# Substitutions in a minibinder against a RelE/ParE family toxin

The target was a type II toxin-antitoxin system RelE/ParE family toxin.

Target sequence: MIKSFADRRTSAMFQGKTPKGTPADLVARTQRKLVMIDQATQLDDLRVPPSNSLEALKGDRSSQHSIRVNDQWRICFVWQDGDAHDVEFCDYH

Starting binder: SEAERQARHLGEKIALMLRLRDDARRRAGSMSGEQRREARANLAMLAFLERRRARIIEAMRRAEQQ

Modelled complex:
């Protein structure tokens, strides 16, 4: 379940809003991916579909994972005790 | 109470996915193949959430009968 967000844009999308300057199709795909994260009960749930490209991040984000939205955008999060924290829609290619 | 919170939370996500369905229906005649595949994925998520919410509501109903 999603317990927290790192920014207001990501939180607003999860509440059903469409941020200015973000293409509508990208927002819609991101919203579905956020629902996937919210419904996941274990991290490995997010390996399906394989297009999520679930990845453990490195460096300054070594406590985080990401799933892919498209070639430019990912959703990053901290996974702890069955929940997602600090969920962020980010440009991370 | 926890079951009630979960059902409300799922109701909010169902409302979000219903909006995505309605948007796709308005554009159905002009969608690309990729947009149609995306719309089908959104419908599958909607059905999953609806089944999950229905199970929680049924469980609460059975508990109240005992």

All structures and binding outcomes here came from prediction, and none was measured.

## 1. L46I

L46I performed about the same as the starting design in silico and was not kept. Position 46, in the binder's second helix, had no consistent contact with the target as either leucine or isoleucine. Nearby, the binder's E38 came to rest against target R32, while binder A41 lost touch with that arginine and binder N42 lost its hydrogen bond to it. A swap between similar hydrophobic side chains, neither engaging the target, apparently mattered little.

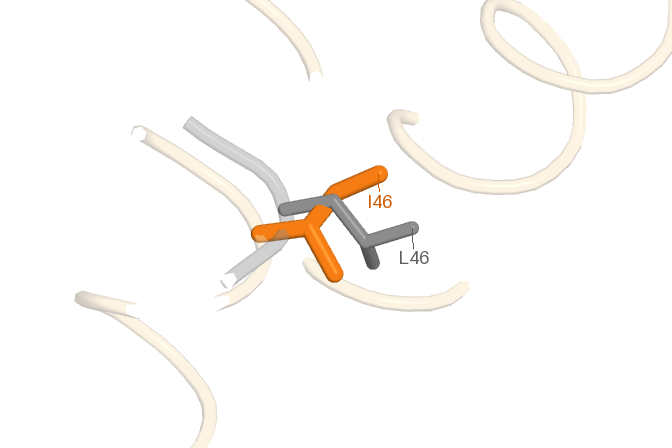
L46I, with no target residue near enough to draw; close-ups show the old side chain in gray, the new one in orange and target residues in blue. Dashes in these pictures mark polar contacts in a single prediction; the text counts only contacts that most of the models share.

## 2. E38F

With E38F, the candidate underperformed the starting design in silico. The binder's E38, on the second helix, had lain against target R29 and formed salt bridges with both R29 and R32. Phenylalanine touched those arginines and target A28 as well, while binder M17 lost its contact with R32. An aromatic ring can lie along an arginine side chain, but it cannot balance the positive charge. The added surface contact probably did not make up for the lost salt bridges.

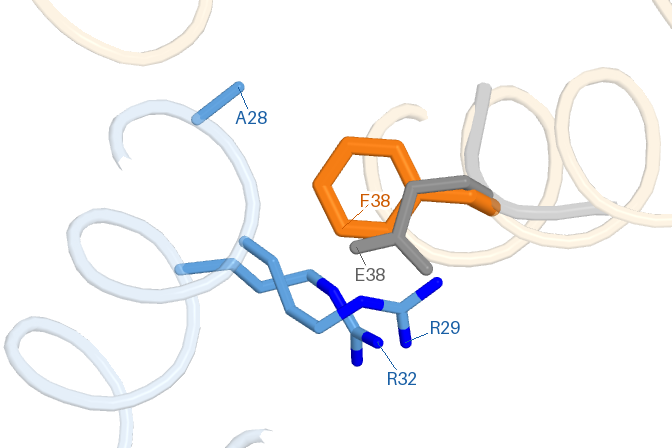
E38F beside target residues A28, R29 and R32.

## 3. L16Y

L16Y was expected to hurt binding badly compared with the starting design. Leucine at this position in the binder's first helix had rested against target Q31. With tyrosine, no reliable bound arrangement emerged, so there were no new contacts to interpret. Tyrosine is bulkier than leucine and ends in a polar hydroxyl, and either feature could have been a poor match for the site.

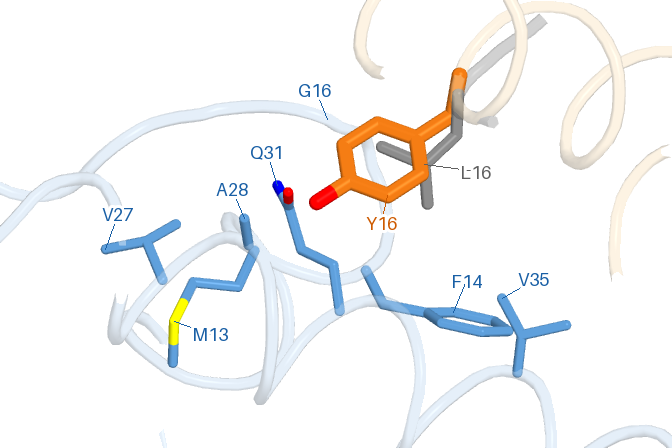
L16Y laid onto the earlier design's pose, with target residues including F14, A28, Q31 and V35.

## 4. E38K

The substitution E38K underperformed the starting design by a wide margin in silico. It replaced the glutamate that paired with target R29 and R32, and the resulting complex could not be modelled with confidence. Lysine would bring a positive charge up to an already positive patch. Together with E38F, this suggested an order of preference at binder position 38: negative was best, neutral was worse, and positive was worse still.

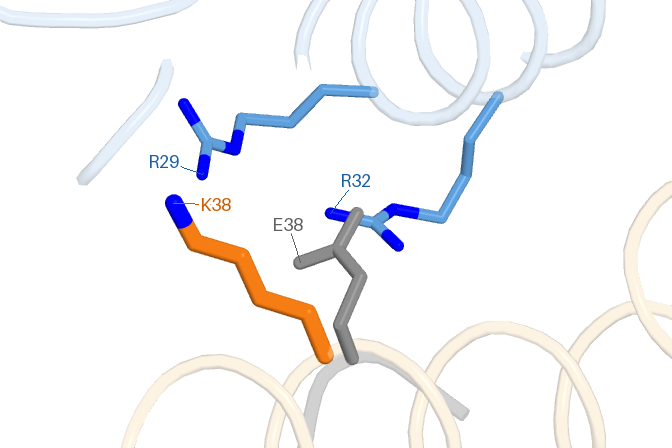
E38K with target residues R29 and R32.

## 5. M45T

A large reduction in affinity was expected from M45T. In the starting design, M45 reached from the binder's second helix to target V35 and M36, a hydrophobic patch on a target helix. Threonine only grazed target R32 and V35. Its short, partly polar side chain likely could not cover the patch as a long, flexible methionine did. Threonine also branches close to the backbone, which makes it less comfortable in a helix.

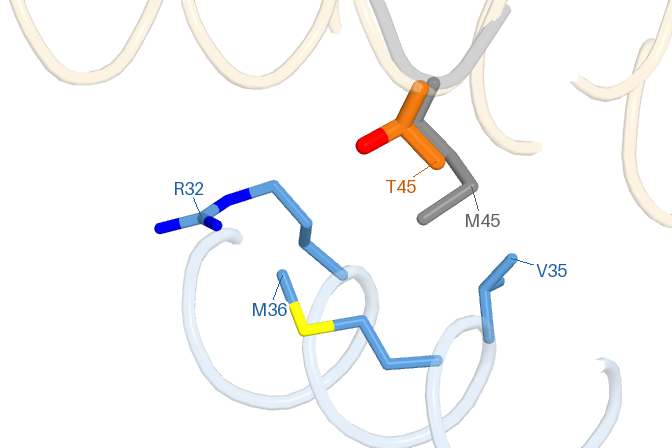
M45T near target residues R32, V35 and M36.

## 6. F48M

F48M was expected to leave affinity essentially unchanged, and the starting design remained the best design so far. Phenylalanine and methionine each leaned on target Q39 from the binder's second helix. The contact therefore did not seem to need an aromatic ring, since another sizeable nonpolar side chain served about as well.

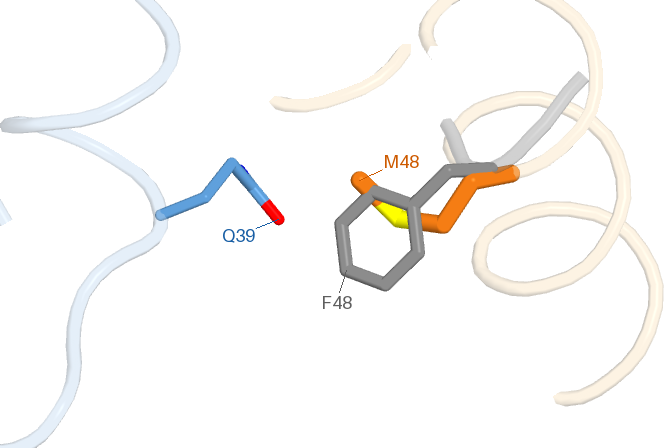
F48M next to target Q39.

## 7. L16Q

The L16Q candidate fell far short of the starting design in silico. Binder L16 had contacted target Q31, and with glutamine in its place the prediction gave no trustworthy placement of the binder. Glutamines can hydrogen bond to each other, but that possibility brought no benefit here. Tyrosine and glutamine differ in shape, yet both add a polar group, so a reasonable inference was that this site, in the starting pose, preferred a fully nonpolar side chain of about leucine's size.

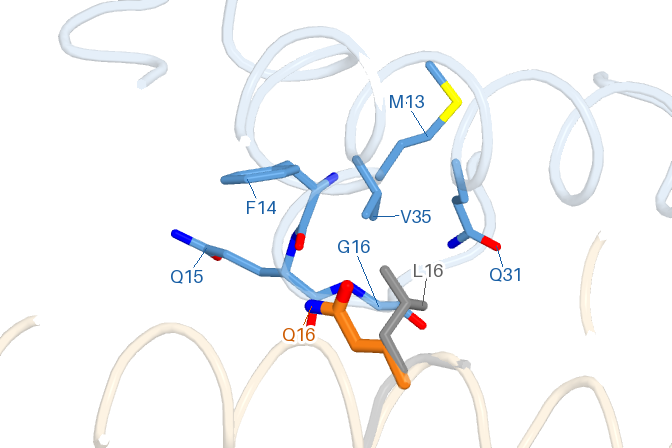
L16Q laid onto the earlier design's pose, with target residues including F14, Q15, Q31 and V35.

## 8. A41D

A41D was expected to reduce affinity sharply relative to the starting design. The alanine, on the binder's second helix, had sat against target R32, and the aspartate variant yielded no dependable complex. An acid beside an arginine looks attractive on paper, but a salt bridge needs room and suitable geometry. A spot where a methyl group already touches the target may simply have had no space for a larger side chain.

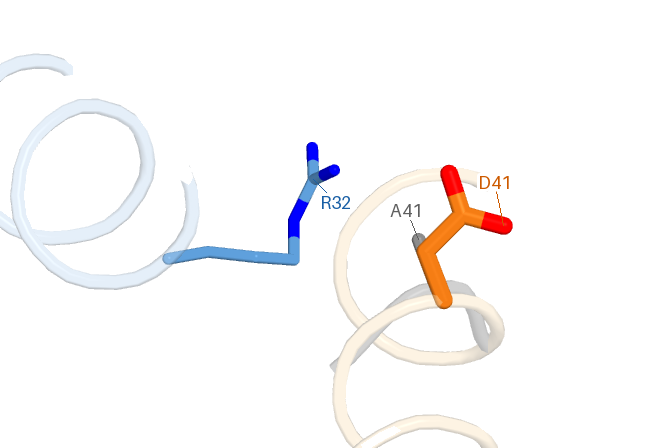
A41D laid onto the earlier design's pose, beside target R32.

## 9. N42D

N42D outperformed the starting design in silico and became the best design so far. The binder's N42, also on the second helix, had lain against target R32 and hydrogen bonded to it. Aspartate stayed against the arginine and formed a salt bridge. Some contacts disappeared elsewhere: binder M17 with target R32, binder E38's packing against target R29, and the hydrogen bond from binder Q35 to target D25.

Aspartate has nearly the same shape as asparagine, so it probably added charge attraction where a polar group already fitted. That would explain why the same acid fared so differently one position earlier.

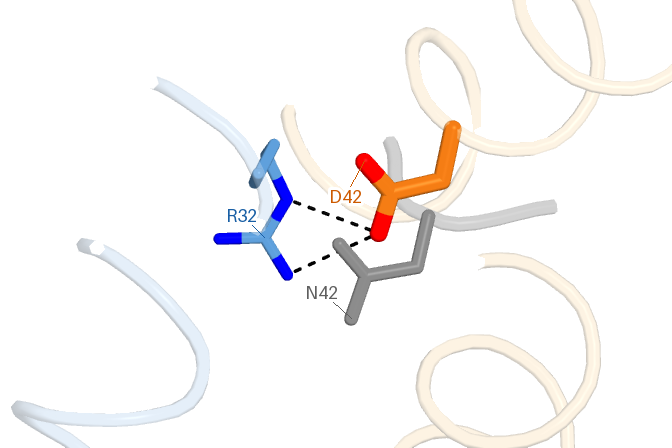
N42D with target R32.

## 10. E34A

Made on the N42D design, E34A was expected neither to help nor to hurt, and it was not carried forward. The binder's E34, early in the second helix, had formed a salt bridge with target R29 in the starting design but only brushed it in this one. Alanine made no lasting contact. Unlike the acid at binder position 38, this one seemed too peripheral to contribute much.

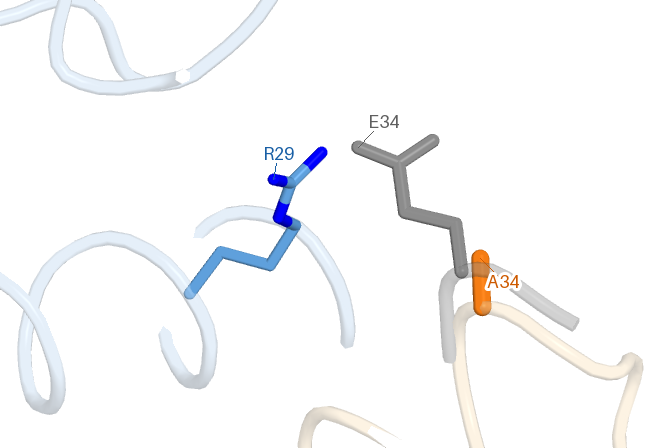
E34A and target R29.

## 11. K13E

K13E underperformed the N42D design heavily in silico. From the binder's first helix, K13 had rested on target F14 and donated a hydrogen bond to its backbone. With glutamate, the binder could not be placed with any certainty. Glutamate cannot donate that bond and offers less hydrocarbon surface to the phenylalanine ring. Its negative charge would also lie near target D38, so repulsion was a plausible part of the cost.

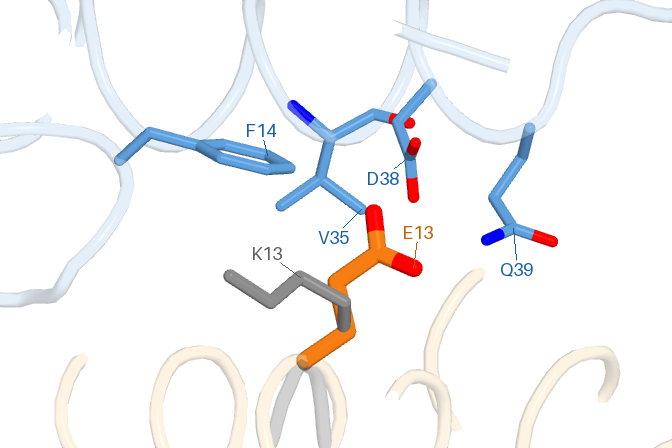
K13E laid onto the earlier design's pose, among target residues F14, V35, D38 and Q39.

## 12. K13L

K13L was expected to enhance affinity over the N42D design, and the candidate carrying both substitutions became the best design so far. Leucine gave up lysine's hydrogen bond to the backbone of target F14, but it kept the side-chain contact with F14 and added one with target Q39.

Neither the positive charge nor the hydrogen bond was therefore essential. Taken together, the two substitutions at binder position 13 suggested that lysine had been useful mainly for its hydrocarbon stem. Leucine supplied that kind of surface without a charge, whereas glutamate put an acid beside it.

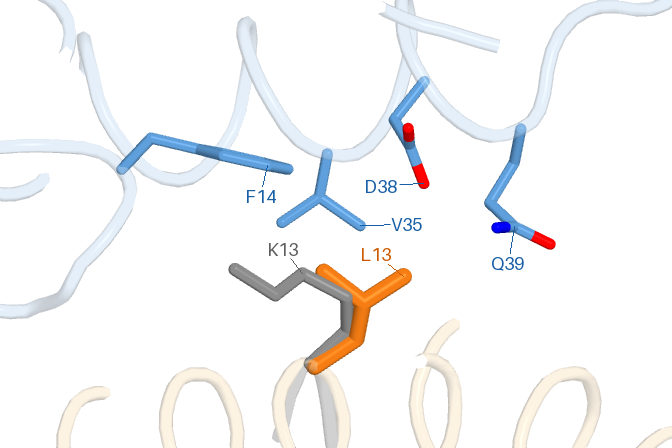
K13L among target residues F14, V35, D38 and Q39.

## 13. E50L

E50L outperformed the K13L/N42D design by a large margin in silico and was carried forward as the best design so far. Glutamate at this position in the binder's second helix had made no stable contact with the target. Leucine settled against target Q39, and the binder as a whole shifted.

In the new pose, binder L13 reached target V35, binder L20 met target Q31, and binder R27 touched target A24. In exchange, binder L16 left target Q31, binder M17 left target V35, and binder E34 had no salt bridge with target R29. The gain probably reflected this broader reseating as well as the new leucine contact. Replacing an unengaged charge with a nonpolar side chain may have let the second helix present more of its hydrophobic face to the target.

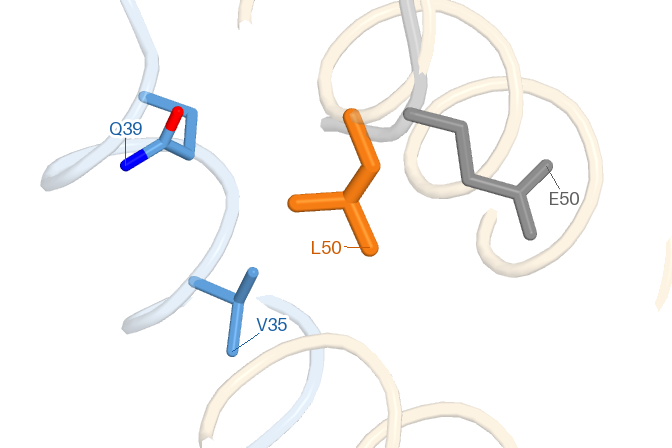
E50L with the old binder laid onto the new pose, near target residues V35 and Q39.

## 14. L49F

In silico, L49F was roughly level with the K13L/N42D/E50L design, which stayed in place. The binder's L49, on the second helix, had lain against target M36 and Q39. Phenylalanine kept those contacts and extended to target D45. However, binder E38 lost a salt bridge with target R68, and binder R52 lost a hydrogen bond to target T41. The site had room for a ring, but the extra contact may have been offset by these polar losses.

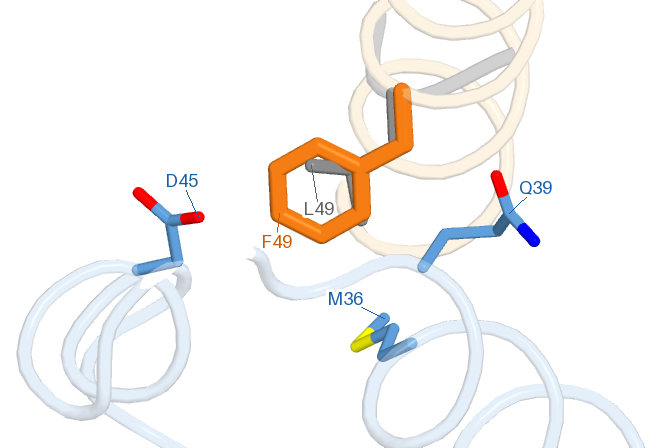
L49F with target residues M36, Q39 and D45.

## 15. A41W

A41W was expected to hurt binding severely compared with the best design so far. In the pose adopted after E50L, binder A41 sat against P49 in a target loop. Tryptophan instead contacted target R32, V35 and M36, and the binder moved again.

The move undid several features of the E50L pose. Binder L13 left target V35 and binder L20 left target Q31, while binder L16, M17 and E34 regained contacts with target Q31, V35 and R29, respectively. Binder R5 also moved away from the like-charged target K3, but any relief was evidently too small. Aspartate and tryptophan had both fared poorly at position 41, in different poses, suggesting that a small side chain let the helix approach closely.

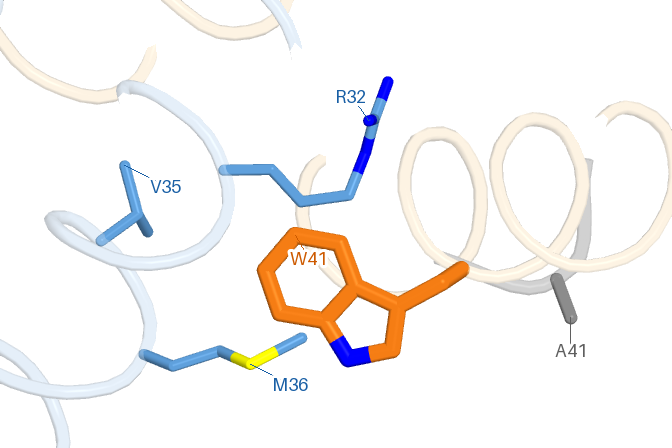
A41W with the old binder laid onto the new pose, beside target residues R32, V35 and M36.

## 16. R53T

The R53T candidate greatly underperformed the best design so far in silico. R53, on the binder's second helix, had lain against target M1 and Q39 and hydrogen bonded to Q39. With threonine, no convincing bound pose was found. Arginine combines a long stem for packing with a tip that donates hydrogen bonds, and threonine was probably too short to fill either role.

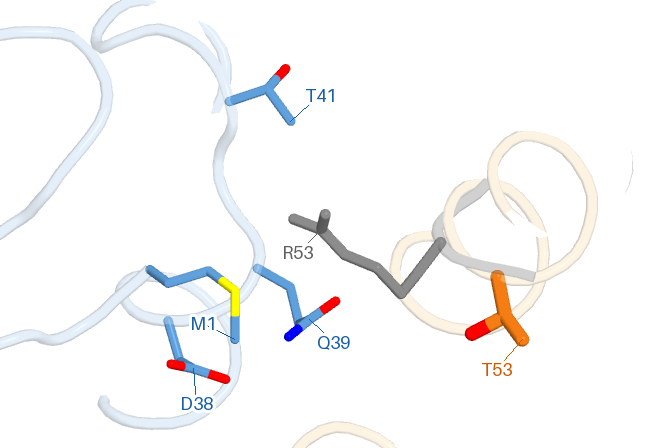
R53T laid onto the earlier design's pose, with target residues M1, D38, Q39 and T41.

## The best design and what the target favored

The best design overall carried K13L, N42D and E50L. It far outperformed the starting design in silico, and its interface was predicted with confidence.

Final binder: SEAERQARHLGELIALMLRLRDDARRRAGSMSGEQRREARADLAMLAFLLRRRARIIEAMRRAEQQ

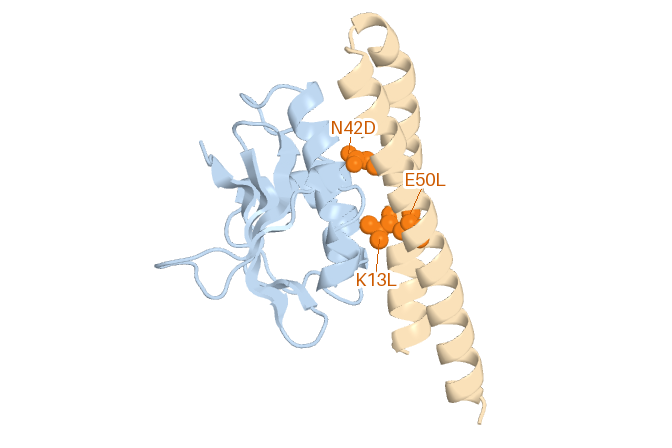
The whole final complex, with the target in pale blue, the binder in pale orange and the side chains that differ from the start as orange spheres.

The predictions favored acids facing the target's basic patch. Binder E38 paired with target R29 and R68, and binder D42 with target R32 and K33. The outlying acid at binder position 34 was dispensable.

They also favored nonpolar side chains along the target helix that runs through V35, M36 and Q39. Binder L13 covered target F14, V35 and Q39, and binder L50 met target Q39. Binder L20, L46 and L49 filled out this surface, with phenylalanine tolerated at 49. At the target's V48 and P49 loop, the final model placed a small A41 and a long M45 from the binder.

Long hydrogen-bond donors completed the modelled interface. Binder R53 bonded to target Q39, while binder R52, which was never varied, engaged the target's Q39 backbone, T41 and D45. Binder H9, also untested, bonded to target D38.

On the binder, the predictions argued against removing or reversing the charge at 38, placing an acid at 13, enlarging A41, or shortening M45 or R53 to threonine. Side chains with polar groups at 16 were also disfavored, although they were tried only before the pose shifted.